How does a small protein hold on to a surface that mixes exposed hydrophobic side chains with charges of both signs? The target, a YhcH/YjgK/YiaL family protein from Clostridiaceae, presents strands carrying phenylalanine and valine beside loops rich in glutamate, lysine and arginine. Any polar group that a binder covers there loses water and needs a new partner. All structures and binding effects here are computed, not measured.

Target sequence: MIYSSIRTWRKEEQIYTERLHKALTFLERLDPETMEDEKFVLEEGTIFGFITSVHTEEIEARRPESHGKHMDIQFLIEGREKIGFIRKNHAIEILTDELKEKDNCFYRKDLDGEIFLDLKPGDFAVFFPEDIHRPQCISGEDSAIRKCVIKIRVD

Starting 65-residue minibinder: MLIRLTKKVMRKRMNAGLEALRNGEITAEQFWDRYEAPYPYKDGGPDFSPELEPYIAEYKAIIAQ

The predicted pose of the binder on its target:
């Protein structure tokens, strides 16, 4: 898992792969006022994403998840979002296995040792296949957020 | 190159992907990786579900053969 900011990510630029660098360069140049809430492809078969306006929910309503074929960039444009994080381990049971159909697994909501990233506008997190994340958790009183999610093939 | 996935662009891409799948030019996995993966239903993105239903139904019919 990586937790950083679009304002400072270039200070540790050497840790990012070519694919991550391409996606973060796109986010760095993103003007949300000219780009609508829409789906997009940055690189055919390799990098795609979307911009969305949604409401955060209570932690208990959100399902922890992971992806097998893609890493996930969660980039906050507006509002505030908490994202739960825990590394996969043998004690964490899969509840819903949709890897084949949707590249997704859902996990138990009661996770011992889960930490929460508190994202503000311009913050991002990167979740690898070994990272379980619980997105869209409420932070403070205002639940409205706008975010960009980018998915990048790992192979 | 940025490709914005409008309804028109989506229809063209899905049709091309389904034709390639029907003709054996790509596998079901390649279809999902290139043509279906950009349309996640579970992440709260823009909802193209009504537009996708006919294409998903056709996909299922092809792979059932």
């Amino acid at each position: 898992m990586i937790y950083s900011s679009i304002r400072t990510w270039r200070k540790e630029e050497q840790i990012y792969t070519e694919r991550l660098h391409k996606a973060l360069t796109f986010l760095e140049r993103l003007d949300p006022e000219t780009m609508e809430d829409e789906k997009f492809v940055l690189e055919e078969g390799t990098i795609f994403g979307f911009i969305t306006s949604v409401h955060t929910e209570e932690i208990e309503a959100r399902r922890p998840e992971s992806h097998g074929k893609h890493m996930d960039i969660q980039f906050l444009i507006e509002g505030r979002e908490k994202i739960g994080f825990i590394r996969k381990n043998h004690a964490i049971e899969i509840l819903t296995d949709e890897l084949k159909e949707k590249d997704n697994c859902f996990y138990r909501k009661d996770l011992d040792g889960e930490i929460f990233l508190d994202l503000k506008p311009g913050d991002f997190a990167v979740f690898f296949p070994e990272d379980i994340h619980r997105p869209q958790c409420i932070s403070g009183e205002d639940s409205a957020i706008r975010k960009c999610v980018i998915k990048i093939r790992v192979d | 190159m940025l490709i914005r996935l409008t309804k028109k662009v989506m229809r063209k891409r899905m049709n091309a992907g389904l034709e390639a799948l029907r003709n054996g030019e790509i596998t079901a996995e390649q279809f999902w990786d290139r043509y279906e993966a950009p349309y996640p239903y579970k992440d709260g993105g823009p909802d193209f579900s009504p537009e996708l239903e006919p294409y998903i139904a056709e996909y299922k019919a092809i792979i059932a053969q």

Each mutation changes the binder, and each mutant is compared with the reference, the best design so far.

## Y39F

What does Y39F do to the predicted strength of the complex? Nothing notable. In helix 2, the tyrosine only grazes target K39, while phenylalanine hydrogen-bonds to it through the backbone. The hydroxyl seems dispensable, and the reference stands.

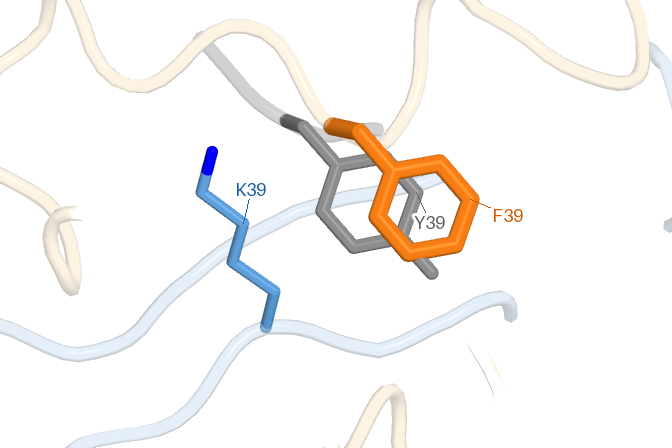
Y39F beside target K39, with the old side chain gray, the new one orange and target residues blue. Here and below, any dashes link polar atoms that lie close in one sampled model; the text goes by what most predictions agree on, which may be fewer bonds.

## R4Y

Would R4Y compromise the binder's hold? Yes, severely, the prediction says. R4, in the N-terminal loop, lies against target E38 and forms a salt bridge with it. Tyrosine cannot supply that positive charge, which may be why the mutant has no reliable placement.

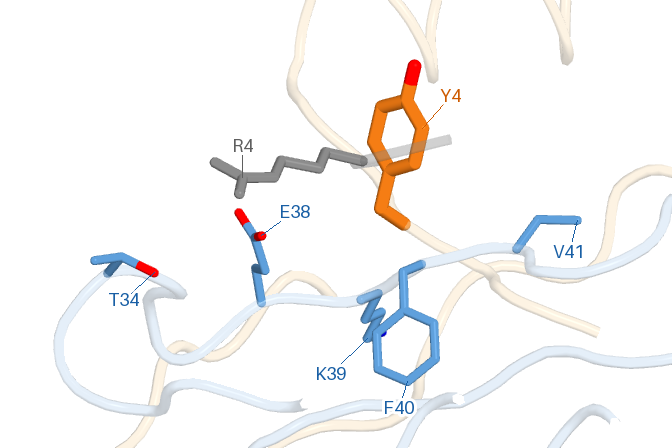
R4Y laid onto the earlier design's pose, near target E38, K39 and F40.

## I3V

Should we expect I3V to bind less well than the reference? No, comparable binding is expected. Valine keeps this loop's backbone hydrogen bond to target V41 but loses isoleucine's packing against target E44. That packing apparently matters little, and I3 stays.

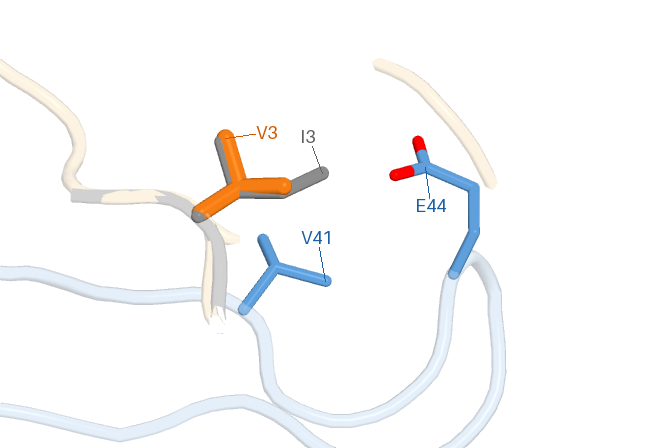
I3V with target V41 and E44.

## A37M

Is A37M a good or bad idea for binding? Neither; predicted binding holds steady. Alanine in helix 2 rests on target F48. Methionine also reaches target H70, and binder R34 gains packing on target E44, but the added contact brings no clear benefit. We keep alanine.

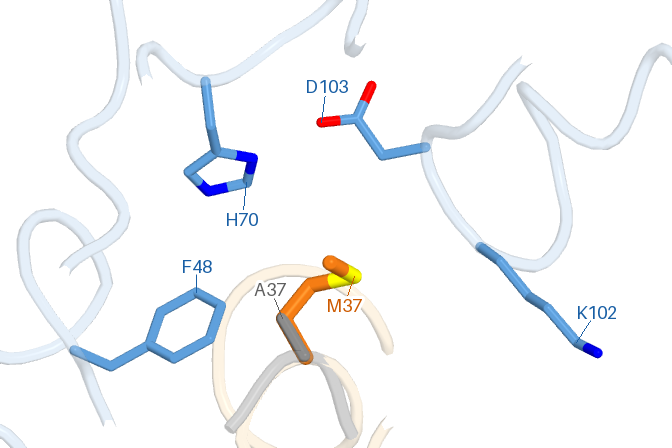
A37M with target F48, H70, K102 and D103.

## L2H

How does L2H affect the modelled complex? It weakens it greatly. L2, in the N-terminal loop, nestles against target F26, M35 and F40. Polar histidine probably suits this oily patch poorly, and no dependable binding mode emerges.

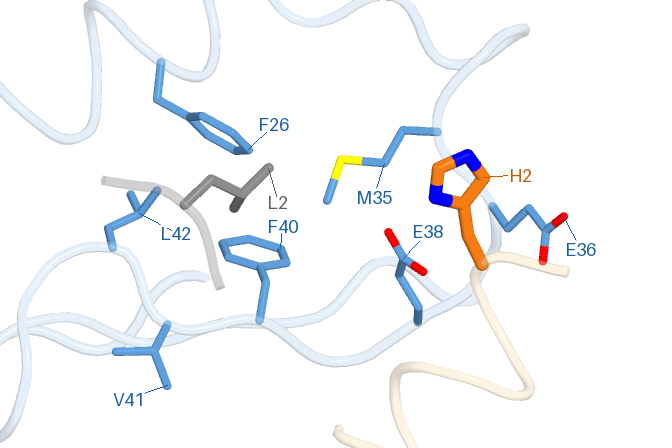
L2H laid onto the earlier design's pose, near target F26, M35 and F40.

## L5Q

Is L5Q likely to loosen the hold? Yes, the predicted loss is large. L5, in the same loop, makes a backbone hydrogen bond with target K39 and packs against target K39, F40 and V41. The mutant cannot be placed with confidence, plausibly because an amide is costly to bury there.

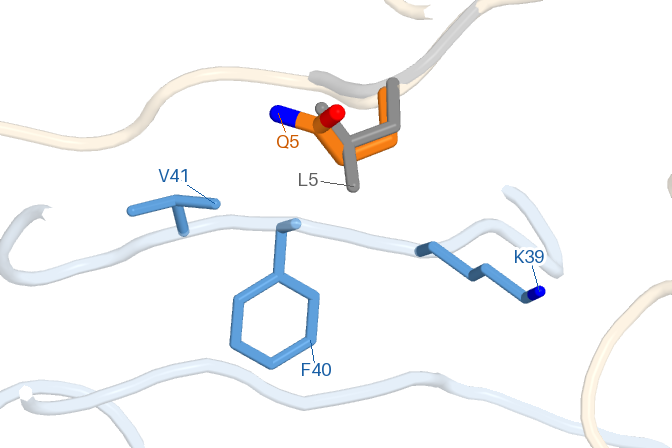
L5Q with target K39, F40 and V41.

## I3N

Is I3N expected to bind less well than the reference? Yes, far weaker binding is predicted, with no trustworthy pose. Isoleucine pairs its backbone with target V41 and touches target E44. Valine, which was tolerated, is likewise nonpolar and beta-branched, favoring an extended backbone. Asparagine is neither, so it may unsettle the pairing.

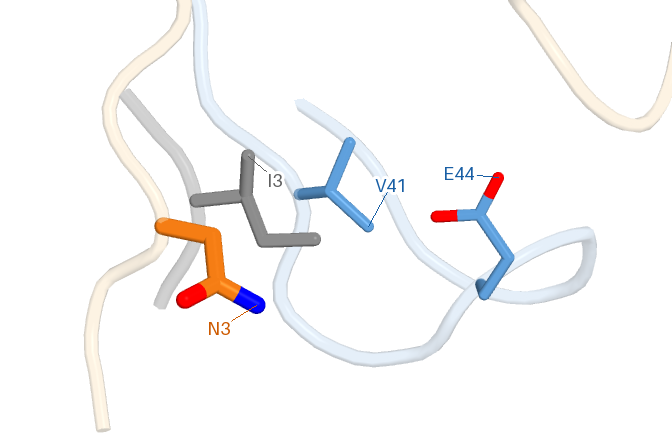
I3N with target V41 and E44.

## P40A

Does P40A help or hurt? It helps, with a large rise in predicted affinity. The helix 2 proline only brushes target K39, and alanine only brushes target E101 and K102. The gains lie nearby: binder W32 packs on target H70, while binder Y41 packs on target H67 and hydrogen-bonds to target D103. Removing proline's rigid ring may let these aromatics settle. This mutant becomes the reference.

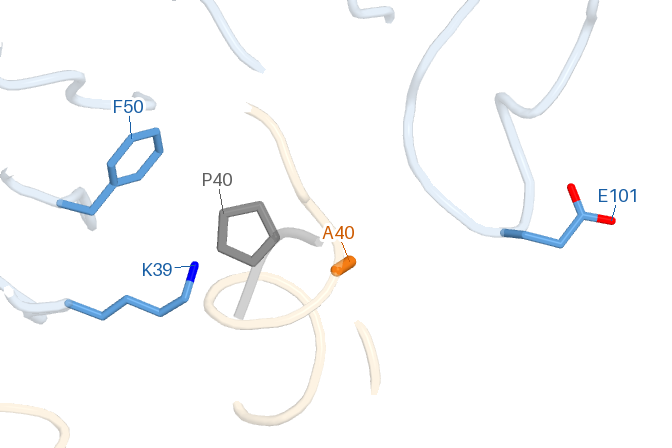
P40A with target K39, F50 and E101.

## L52I

What does L52I do to the complex? It strengthens it in the prediction. Neither side chain at this helix 3 position touches the target consistently, so contacts offer no explanation. The mutation joins P40A in the reference.

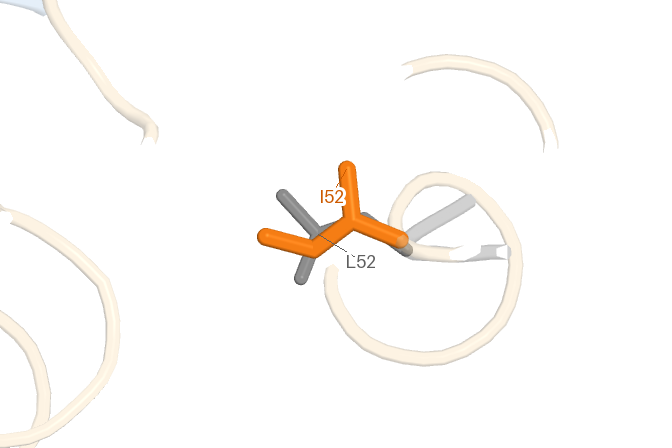
L52I, with no target residue near enough to draw.

## W32Q

Would W32Q compromise the grip? Yes, according to the model. In the reference, this helix 2 tryptophan lies against target H70, K102 and D103 and hydrogen-bonds to the backbone of target E101. Glutamine keeps no lasting contact, binder Y41 leaves target H67, and contacts around target K39 rearrange. The broad ring appears to matter, so it stays.

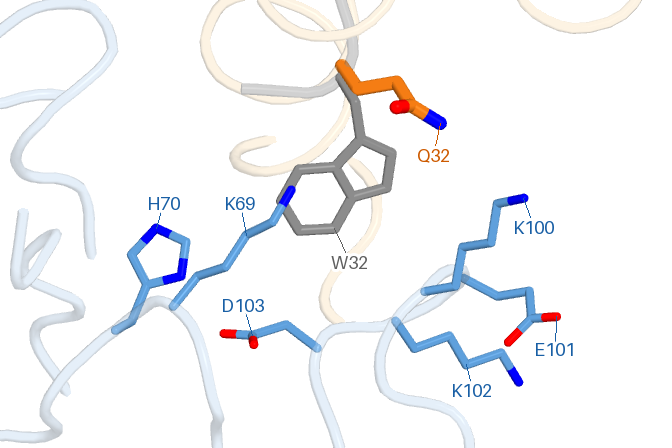
W32Q with target H70, E101, K102 and D103.

## P50E

Should we expect P50E to bind less well? No, better binding is expected. Neither residue at this helix 3 position stays in contact with the target, but binder D43 gains a salt bridge to target R62. The benefit is presumably indirect, and we carry P50E forward.

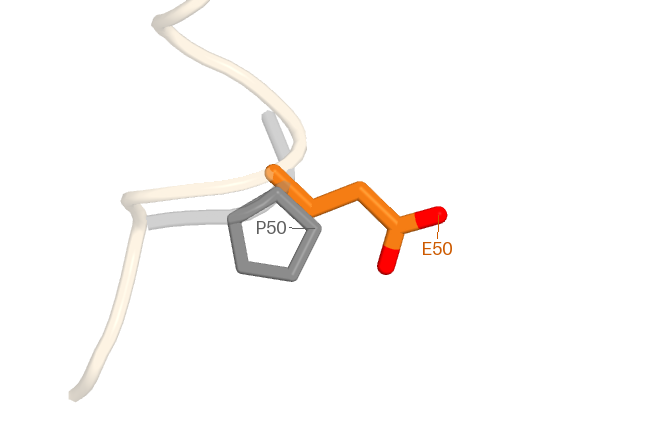
P50E, with no target residue close enough to show.

## I3E

Is I3E good or bad for binding? Bad; predicted affinity drops. The backbone hydrogen bond to target V41 survives, but glutamate puts a negative charge beside target E44. Repulsion is a likely contributor, and isoleucine remains.

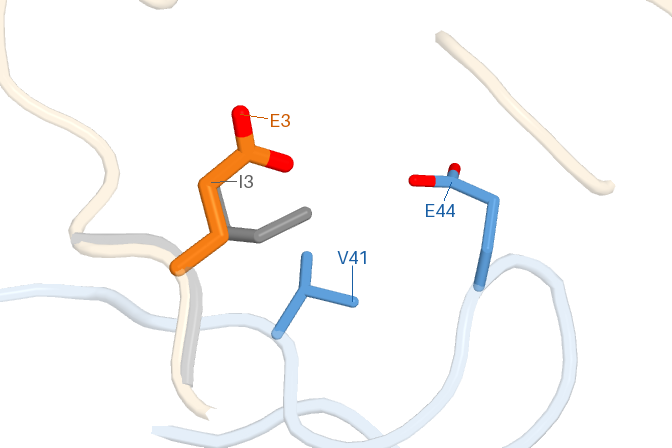
I3E with target V41 and E44.

## E29Y

What happens to the computed strength of the complex with E29Y? It falls sharply, leaving no credible pose. E29, in helix 2, forms a salt bridge with target K69 in the starting design but only skims it in the reference. So faint a contact does not explain the loss, though an acid may suit these basic surroundings better than a bulky ring.

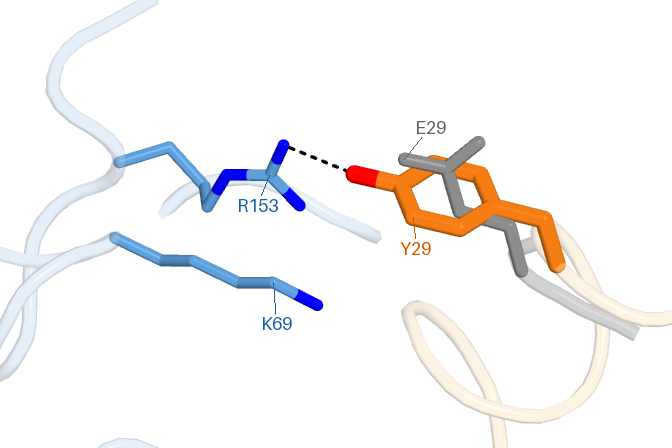
E29Y with target K69 and R153.

## R34A

Is R34A likely to weaken the hold? Yes, that is the prediction. The helix 2 arginine packs against target E44 and pairs with its charge, whereas alanine hardly reaches target E44 and G45. Binder D43 trades target R62 for K151 and nears the like-charged target D72. Binder E29 gains a salt bridge to target R153, apparently too little to compensate.

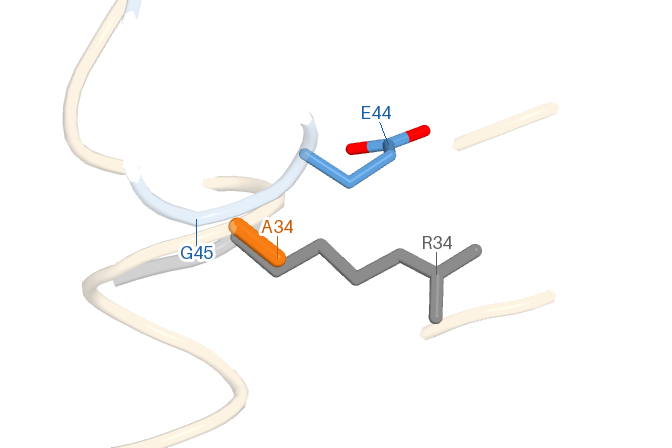
R34A with target E44 and G45.

## G44V

Would we expect G44V to bind less well than the reference? Yes, weaker binding is predicted. This loop glycine hydrogen-bonds through its backbone to target K39. Valine packs on target F50 instead, and the salt bridge from binder D43 to target R62 disappears. The loop may need a backbone shape that glycine adopts more easily.

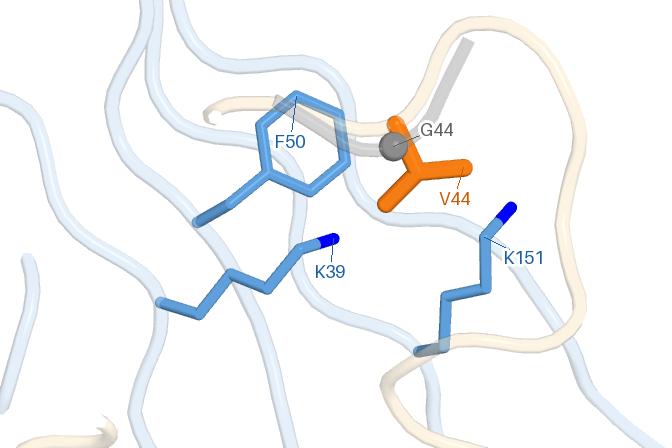
G44V with target K39, F50 and K151.

## I3W

Does I3W help or harm binding? It harms it greatly in the model. The backbone bond to target V41 persists, but binder R34 stops packing on target E44 and binder D43 loses target R62. The large ring may shift the binder's seating. Together with the valine, asparagine and glutamate mutants, this suggests a need for a compact, branched, nonpolar side chain.

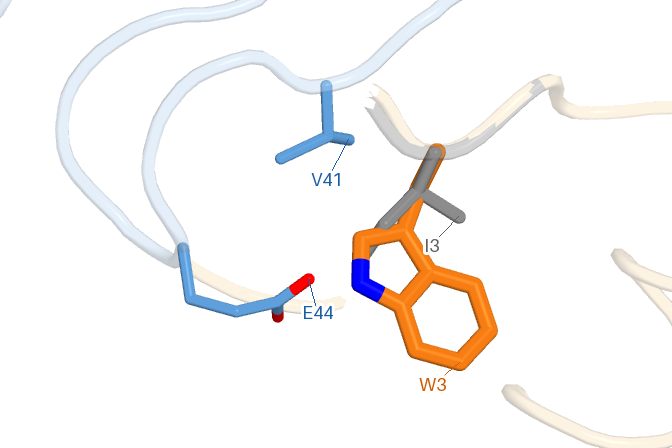
I3W with target V41 and E44.

## What does this target want?

The best design carries P40A, L52I and P50E. It has a confidently modelled interface and is predicted to bind far better than the start.

Final sequence: MLIRLTKKVMRKRMNAGLEALRNGEITAEQFWDRYEAPYAYKDGGPDFSEEIEPYIAEYKAIIAQ

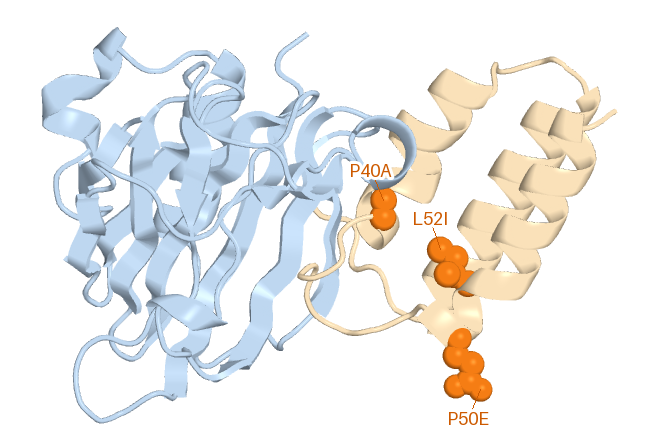
The whole final complex, with the target pale blue, the binder pale orange and side chains that differ from the start as orange spheres.

The predictions favor an N-terminal segment whose backbone pairs with target K39 and V41. It needs hydrophobic side chains at binder positions 2 and 5, against target F26, F40 and V41, with isoleucine or valine at 3. They also favor arginines at binder positions 4 and 34, facing target E38 and E44, and tryptophan at 32 against target H70, K102 and D103. Binder Y41 and D33 add contacts to target D103 and to target K69 and R153, respectively, though neither is tested by mutation.

Elsewhere in the binder, the models prefer alanine over proline at 40, glycine at 44, glutamate at 29 and 50, and isoleucine at 52. They argue against polar replacements at 2, 3 and 5, bulky rings at 3 and 29, and removing the positive charges that meet the target's glutamates.